# Designing a minibinder for a carboxypeptidase-like regulatory domain

The target is a carboxypeptidase-like regulatory domain-containing protein from Gemmatimonadota.

Target sequence: MRRRAAALAGAALLAGCGGEKAPGRIVGDAFLAQNIDQQVNLAGLPVHLLRTEETLDSTLAPLCPPRGPGGTPPPPEAWASGWHARKAVLRPLVLRSVATDEQARFAIDSVAPGQYLLWADTTLSGKRWTWLEPVRVRAGDTLRVNLTNDNPDENPLRCGPSAG

Starting binder: MTLAELLEEFERRLSPRARRKVRRNREKMEIAAAYFHWQWARAHGLPSNSQEPLRDPEFLRQLFERHAEVLAKLR

The predicted pose of the binder on its target:
Amino acid sequence: MRRRAAALAGAALLAGCGGEKAPGRIVGDAFLAQNIDQQVNLAGLPVHLLRTEETLDSTLAPLCPPRGPGGTPPPPEAWASGWHARKAVLRPLVLRSVATDEQARFAIDSVAPGQYLLWADTTLSGKRWTWLEPVRVRAGDTLRVNLTNDNPDENPLRCGPSAG
Amino acid sequence: MTLAELLEEFERRLSPRARRKVRRNREKMEIAAAYFHWQWARAHGLPSNSQEPLRDPEFLRQLFERHAEVLAKLR
């Protein structure tokens, strides 16, 4: 087993170099369930990799519905009015798009190390499901980002309170 | 047996304290079960909503093990 231990040590050394040139990879599942017994097939879901911009939040903020007294969330219908405008802000930031395969998996290969947003949305039974996940890609790494019921953007597209 | 009935069986095996934790996090526990079922079906070349895993003793064993792990990470 000495030969395999030496190979593992060599591989670990290469991974520890910290070189900035090795590309990374993003992979994940897209999964939604309406309830425990009712899954939704998210094959063919477009998944977008976006560059980040320092001004993104300030550009989006005017397109968000105003909050009520005491920071009360807007009613559901208020969110629809700026939806397309907020998506139009994101569209020029898209670096690449992939689609989930027939098994609802996606992969974005050869991603330069850095900070990004991972954007997808879909409508299920009249409800919009949006993901806008901040991701950090490290050199030579594969990052797993699943898009599920557990991590939707609950204040679509970045309209949540700054504090919290 | 449905997936929901299998999770009820998981709950019956828990201490009263753990059962209260499951009830506090019911939606998350149920979605985790649906997600595991979906992952299993795909890993075994089955349709994602196949009922065959629900009759498989190894699926049941791994479902309960996975849910004990999920539960341990919740508040």

Every structure and every effect on binding here is computed, and none is measured.

## 1. Y35M

Problem: What would you expect from Y35M in helix 2 of the starting binder, our first reference?

Solution: Expect weaker binding. Tyrosine hydrogen-bonds to target D29 and N146 while lying against F31 and T148. Methionine keeps the latter contacts and reaches target D150, but has no hydroxyl for those bonds, a likely cost in this setting. The reference stays.

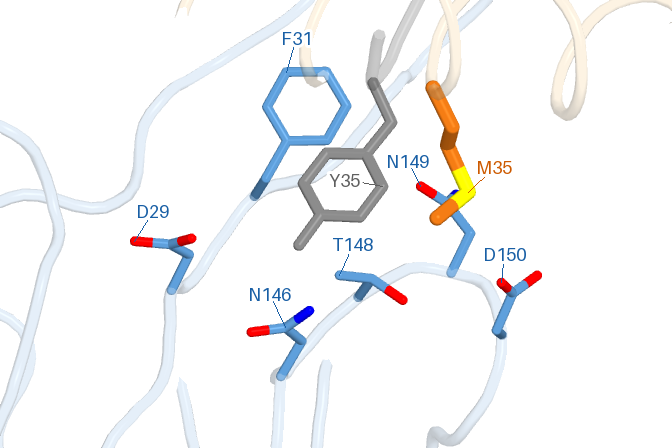
Y35M near target D29, F31 and N146, with the old side chain gray, the new one orange and target residues blue. These views use one predicted model apiece and draw its polar contacts as dashes; only those that persist from model to model count as bonds in the text.

## 2. S48R

Problem: Does S48R, in a binder loop, improve the hold on the target?

Solution: Yes, predicted binding improves. Serine bonds through its backbone to target Q39. Arginine instead rests against target N41 and hydrogen-bonds to it, so a long donor side chain seems to suit this polar strand. This candidate becomes the reference.

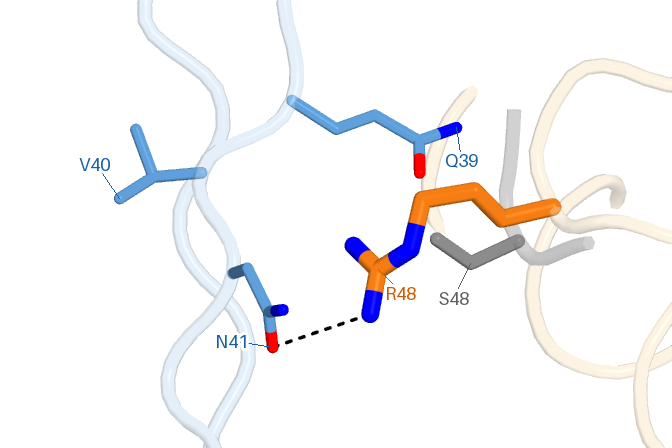
S48R beside target Q39, V40 and N41.

## 3. E30H and Y35H

Problem: Is the candidate with E30H and Y35H, both in helix 2, a poorer binder than the reference?

Solution: Yes, it is predicted to be far poorer, with no reliable placement on the target. In the reference, E30 touches target I36, and Y35 bonds to target D29 and N146. Histidine may be too short to replace tyrosine, but the mutations cannot be judged separately. Both are dropped.

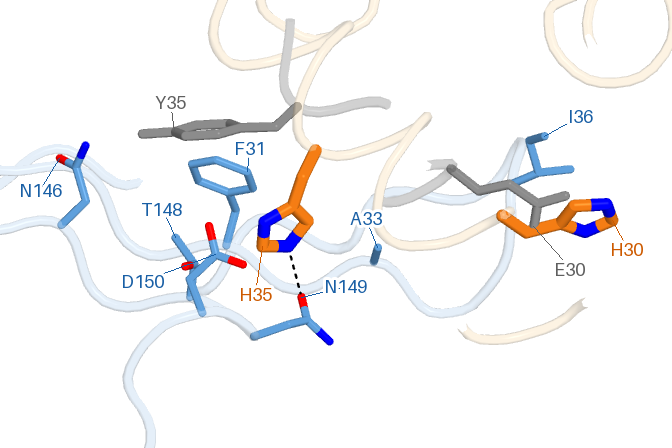
Y35H and E30H with target F31, I36 and N146.

## 4. A33W and W38F

Problem: What should happen with A33W and W38F in helix 2?

Solution: Expect stronger binding. A33 only grazes target I36, whereas tryptophan settles against that hydrophobic side chain. W38 spans target D29, F31, Q39 and A104, while the smaller phenylalanine keeps just F31. Binder L3 and H37 also gain hydrogen bonds to target D37 and Q39, respectively. Better burial of I36 may help, though neither mutation is isolated. Both enter the reference.

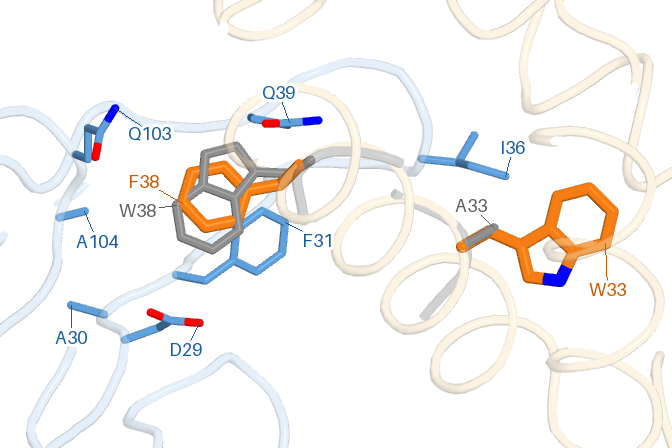
W38F and A33W with target F31, I36 and Q39.

## 5. A4M, H37R and R42Q

Problem: Do A4M in helix 1, with H37R and R42Q in helix 2, make the binder stick better?

Solution: No, predicted binding is much worse, and the model finds no dependable arrangement. In the reference, A4 skims target I36 and D37, H37 bonds to target Q39, and R42 forms a salt bridge with target D29. Neutral glutamine cannot supply that charge pairing, which is one possible cause. The reference stays.

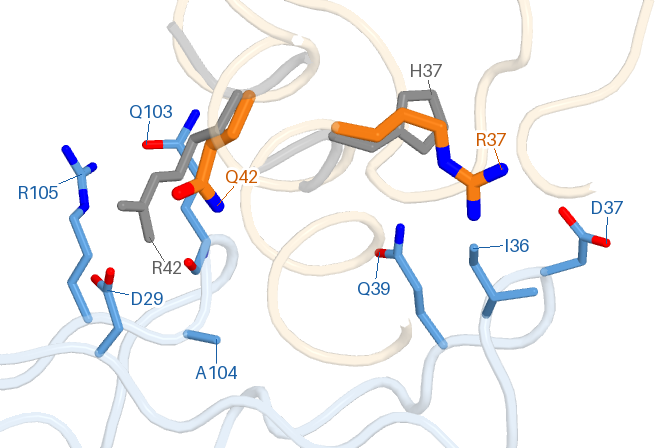
R42Q and H37R laid onto the earlier pose, near target D29, Q39 and Q103.

## 6. H37N, F38W and H67G

Problem: Is a candidate carrying H37N and F38W in helix 2, plus H67G in helix 4, a poorer binder?

Solution: Yes, it is modelled as poorer. Tryptophan regains its broad footprint, yet N37 loses histidine's bond to target Q39, and binder A34 loses contact with target F31 and Q39. Position 67 has no lasting target contact either way, although glycine could loosen its helix. The cause is unresolved, and none is kept.

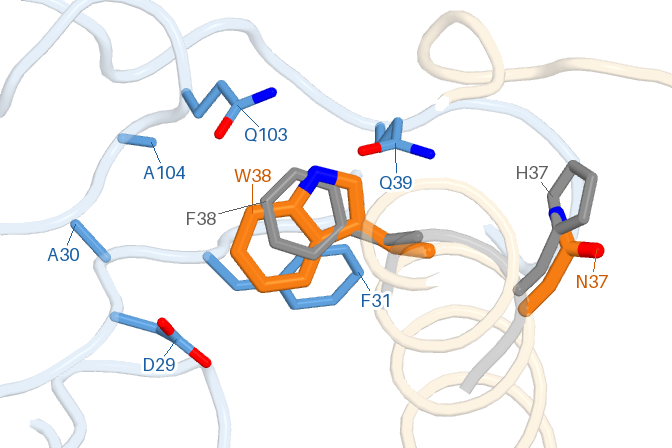
F38W and H37N near target D29, F31 and Q39.

## 7. Y35S and F38M

Problem: What would you expect from Y35S with F38M, both in helix 2?

Solution: Expect weaker binding. Serine trades tyrosine's contacts for a hydrogen bond to target D150, while M38 touches target F31, A33 and Q39. The binder shifts, pulling its L7 and W33 off target I36. Losing that hydrophobic cover may outweigh the new contacts. The reference stays.

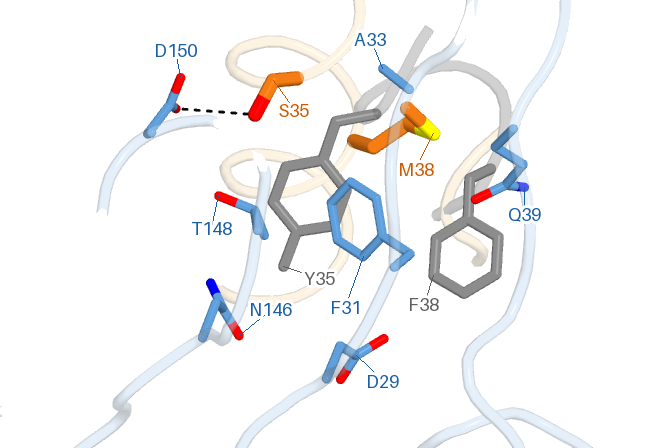
Y35S and F38M with target F31, A33 and D150.

## 8. L7Y, Y35M and F38Y

Problem: Does L7Y in helix 1, combined with Y35M and F38Y, improve binding?

Solution: No, predicted binding stays roughly where it was. Y7 touches target I36 as leucine did. M35 gives up the bonds to target D29 and N146, but the binder repositions and Y38 bonds to those same residues. A hydroxyl from the next helical turn plausibly compensates. The reference is unchanged.

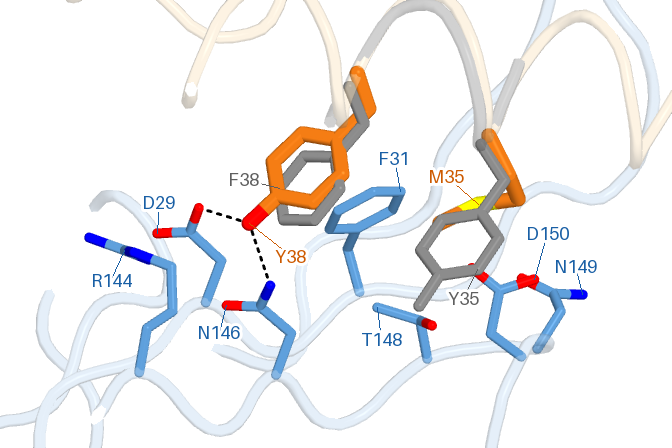
Y35M and F38Y near target D29, F31 and N146, with the old binder laid onto the new pose.

## 9. R42Q

Problem: Is the candidate with R42Q alone a poorer binder?

Solution: Yes, far poorer by prediction, with no trustworthy binding position. R42 pairs with target D29 and bonds to the backbone of target Q103, despite the like charge of target R105 nearby. This reference appears to depend on that anchor, and R42Q could by itself account for candidate 5. Arginine stays.

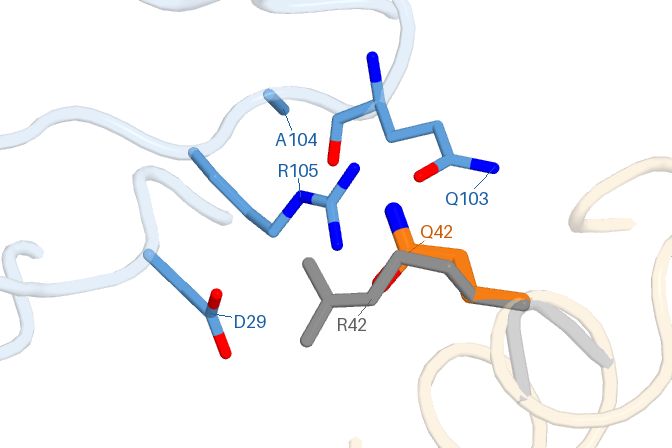
R42Q laid onto the earlier pose, beside target D29, Q103 and R105.

## 10. Y35M

Problem: What would you expect from Y35M alone on the present reference?

Solution: Expect much weaker binding. Methionine touches target F31, A33, T148, N149 and D150, but the bonds to D29 and N146 disappear. The binder moves, bringing its R48 into a salt bridge with target D29 and its R42 near the positive target R144. Unlike in candidate 8, no new tyrosine compensates, which may explain the difference. The reference stays.

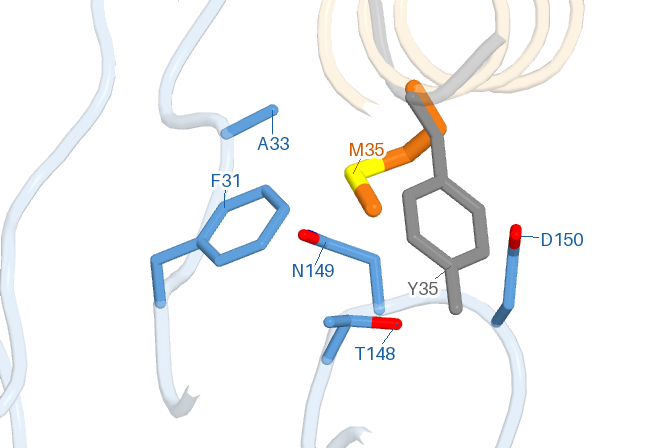
Y35M near target F31, T148 and D150, with the old binder laid onto the new pose.

## 11. K28N, Y35F and R48S

Problem: Do K28N and Y35F in helix 2, with R48S in the loop, strengthen the interaction?

Solution: No, computed binding is far worse, and the placement becomes uncertain. K28 only brushes target D150 in the reference. F35 lacks the hydroxyl that bonds to target D29 and N146, and S48 undoes the arginine that reaches target N41. These losses may add up, but their shares are unknown. All are dropped.

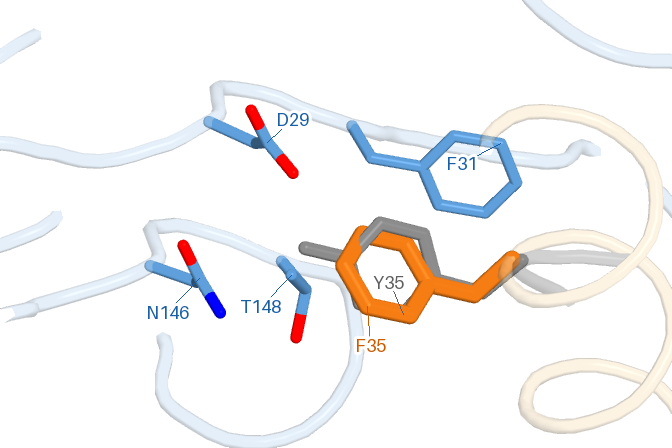
Y35F laid onto the earlier pose, with target D29, F31, N146 and T148.

## 12. Y35M, Q39R and R66H

Problem: Is the candidate with Y35M and Q39R in helix 2, plus R66H in helix 4, a poorer binder?

Solution: No, it is predicted to bind better. M35 again exchanges tyrosine's hydrogen bonds for contact with target D150. Binder Q39 scarcely reaches target D29, but R39 forms a salt bridge with D150. As the binder shifts, its E30 bonds to the backbone of target I36 and its F38 meets target N146. Position 66 makes no steady contact before or after. The new charge pair plausibly supports an arrangement that suits methionine, though no candidate isolates it. All three enter the reference.

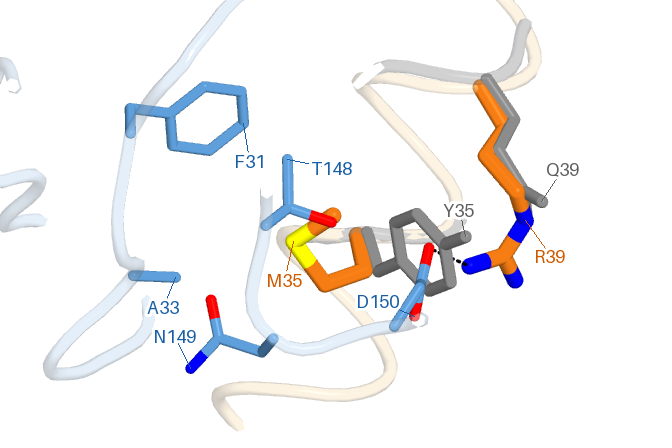
Y35M and Q39R near target F31, T148 and D150, with the old binder laid onto the new pose.

## 13. L3F, E30Y and I31K

Problem: What would you expect from L3F in helix 1, with E30Y and I31K in helix 2?

Solution: Expect far weaker binding, with no convincing complex. In the reference, L3 and E30 meet target I36, with E30 also bonding to its backbone, and I31 lies against target Q34 and N149. Bulky rings and a new charge may disrupt this fit, but no single mutation can be blamed. The reference stays.

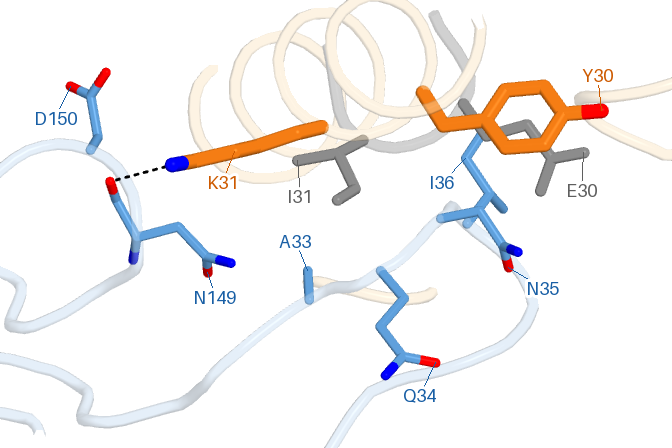
I31K and E30Y near target Q34, I36 and N149.

## 14. L60K

Problem: Does L60K in helix 4 help the binder stick?

Solution: Yes, predicted binding improves. Neither leucine nor lysine has a lasting contact with the target. Elsewhere, binder A4 now touches target I36 and binder I31 touches target A33. The effect seems indirect, and the contacts do not explain how it arises. L60K joins the reference.

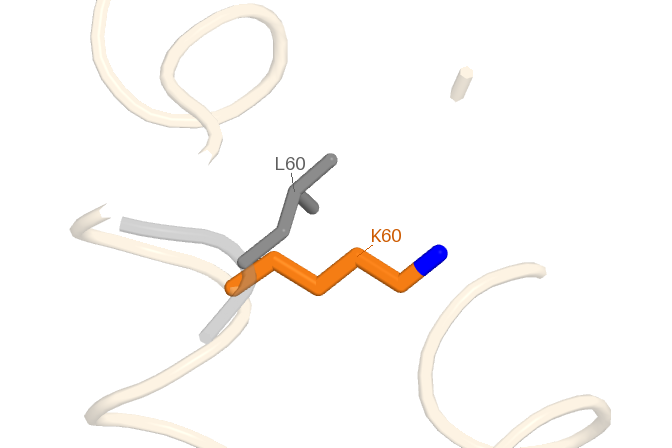
L60K, with no target residue close enough to be drawn.

## 15. R48L

Problem: Is the candidate with R48L in the loop a poorer binder?

Solution: Yes, it is modelled as much poorer. R48 now leans on target F31 and hydrogen-bonds to target Q39 and N41. Leucine only touches N41, and binder N49 also loses its bond to target Q39. As candidate 2 suggests, this site seems to reward polar reach, which leucine lacks. Arginine stays.

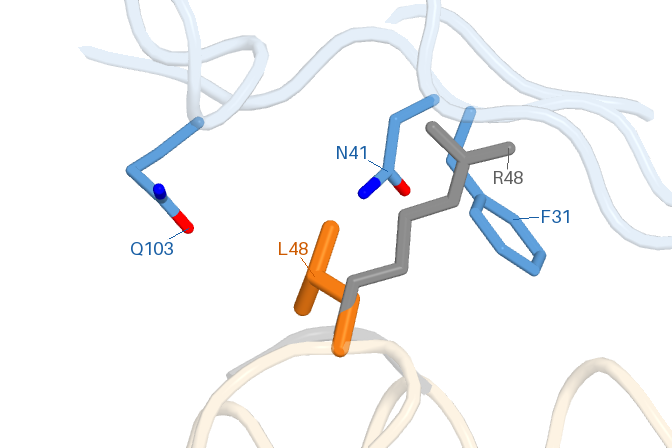
R48L near target F31, N41 and Q103, with the old binder laid onto the new pose.

## 16. E8A and R42Q

Problem: What should we expect from E8A in helix 1 together with R42Q?

Solution: Expect roughly unchanged binding. Position 8 has no steady target contact either way. Q42 gives up the salt bridge to target D29, but removes the like-charge encounter with target R144 and bonds to target N146. With binder R39 anchored at target D150, R42 may matter less than it does in candidate 9, although a contribution from E8A cannot be excluded. The reference stays.

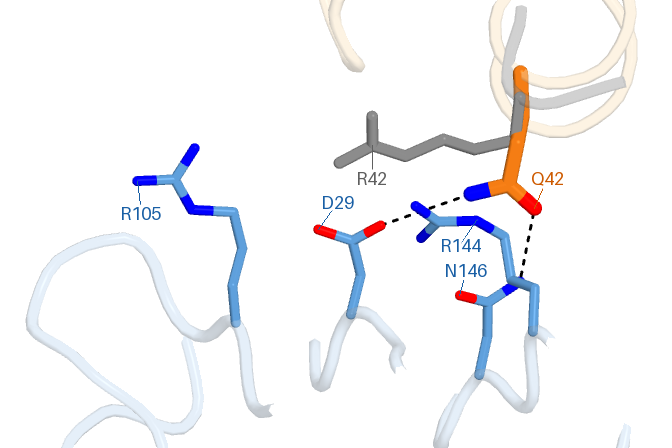
R42Q with target D29, R144 and N146.

## 17. L3Y, F38Y and R48E

Problem: Do L3Y, F38Y and R48E together improve binding?

Solution: No, predicted binding is far worse, with no reliable docking position. In the reference, L3 covers target I36 and F38 rests on target D29, F31 and N146; both mutations add polar hydroxyls. R48E reverses a charge and removes the donor to target Q39 and N41. Candidate 15 makes that a plausible cause, without isolating it. None is kept.

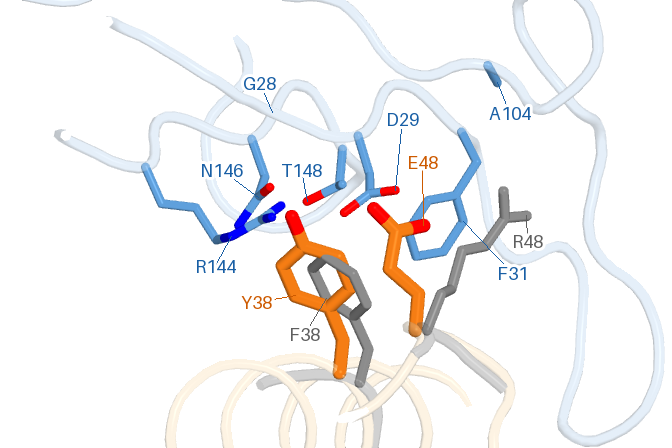
R48E and F38Y laid onto the earlier pose, near target D29, F31 and N146.

## What this target wants

The best design is candidate 14, carrying A33W, Y35M, W38F, Q39R, S48R, L60K and R66H. It has a confidently modelled interface and is predicted to bind far better than the start.

Final binder: MTLAELLEEFERRLSPRARRKVRRNREKMEIAWAMFHFRWARAHGLPRNSQEPLRDPEFKRQLFEHHAEVLAKLR

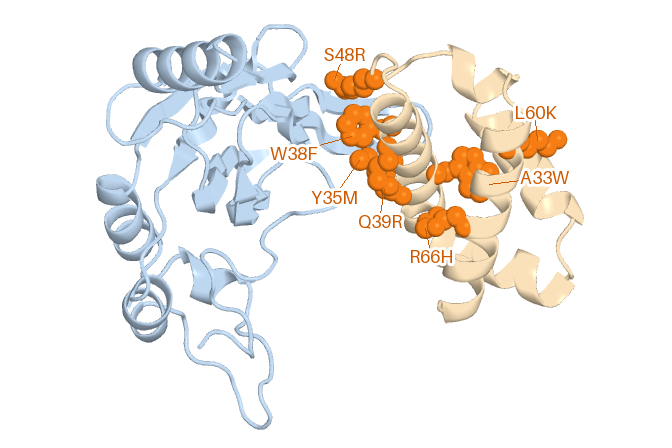
The final complex, with the target pale blue, the binder pale orange and side chains that differ from the start as orange spheres.

The predictions favor hydrophobic cover for two target residues: I36, met by binder L3, A4, L7 and W33, and F31, met by binder M35 and F38. Binder E30 adds a hydrogen bond to the I36 backbone, with I31 fitted against the neighboring target surface.

They also favor long, positive donors: binder R39 for target D150, R42 for target D29, and R48 for target Q39 and N41. R42 appears more replaceable in the later arrangement, where it sits near target R144. Lysine is favored at binder position 60, for unclear reasons.

The models argue against leucine at binder position 48, and every candidate that gives up that arginine fares much worse. They also argue against removing Y35 or R42 without compensation. Methionine at 35 is disfavored alone, tolerated in a combination containing Y38, and favored in one containing R39, so each position needs to be chosen together with its neighbors.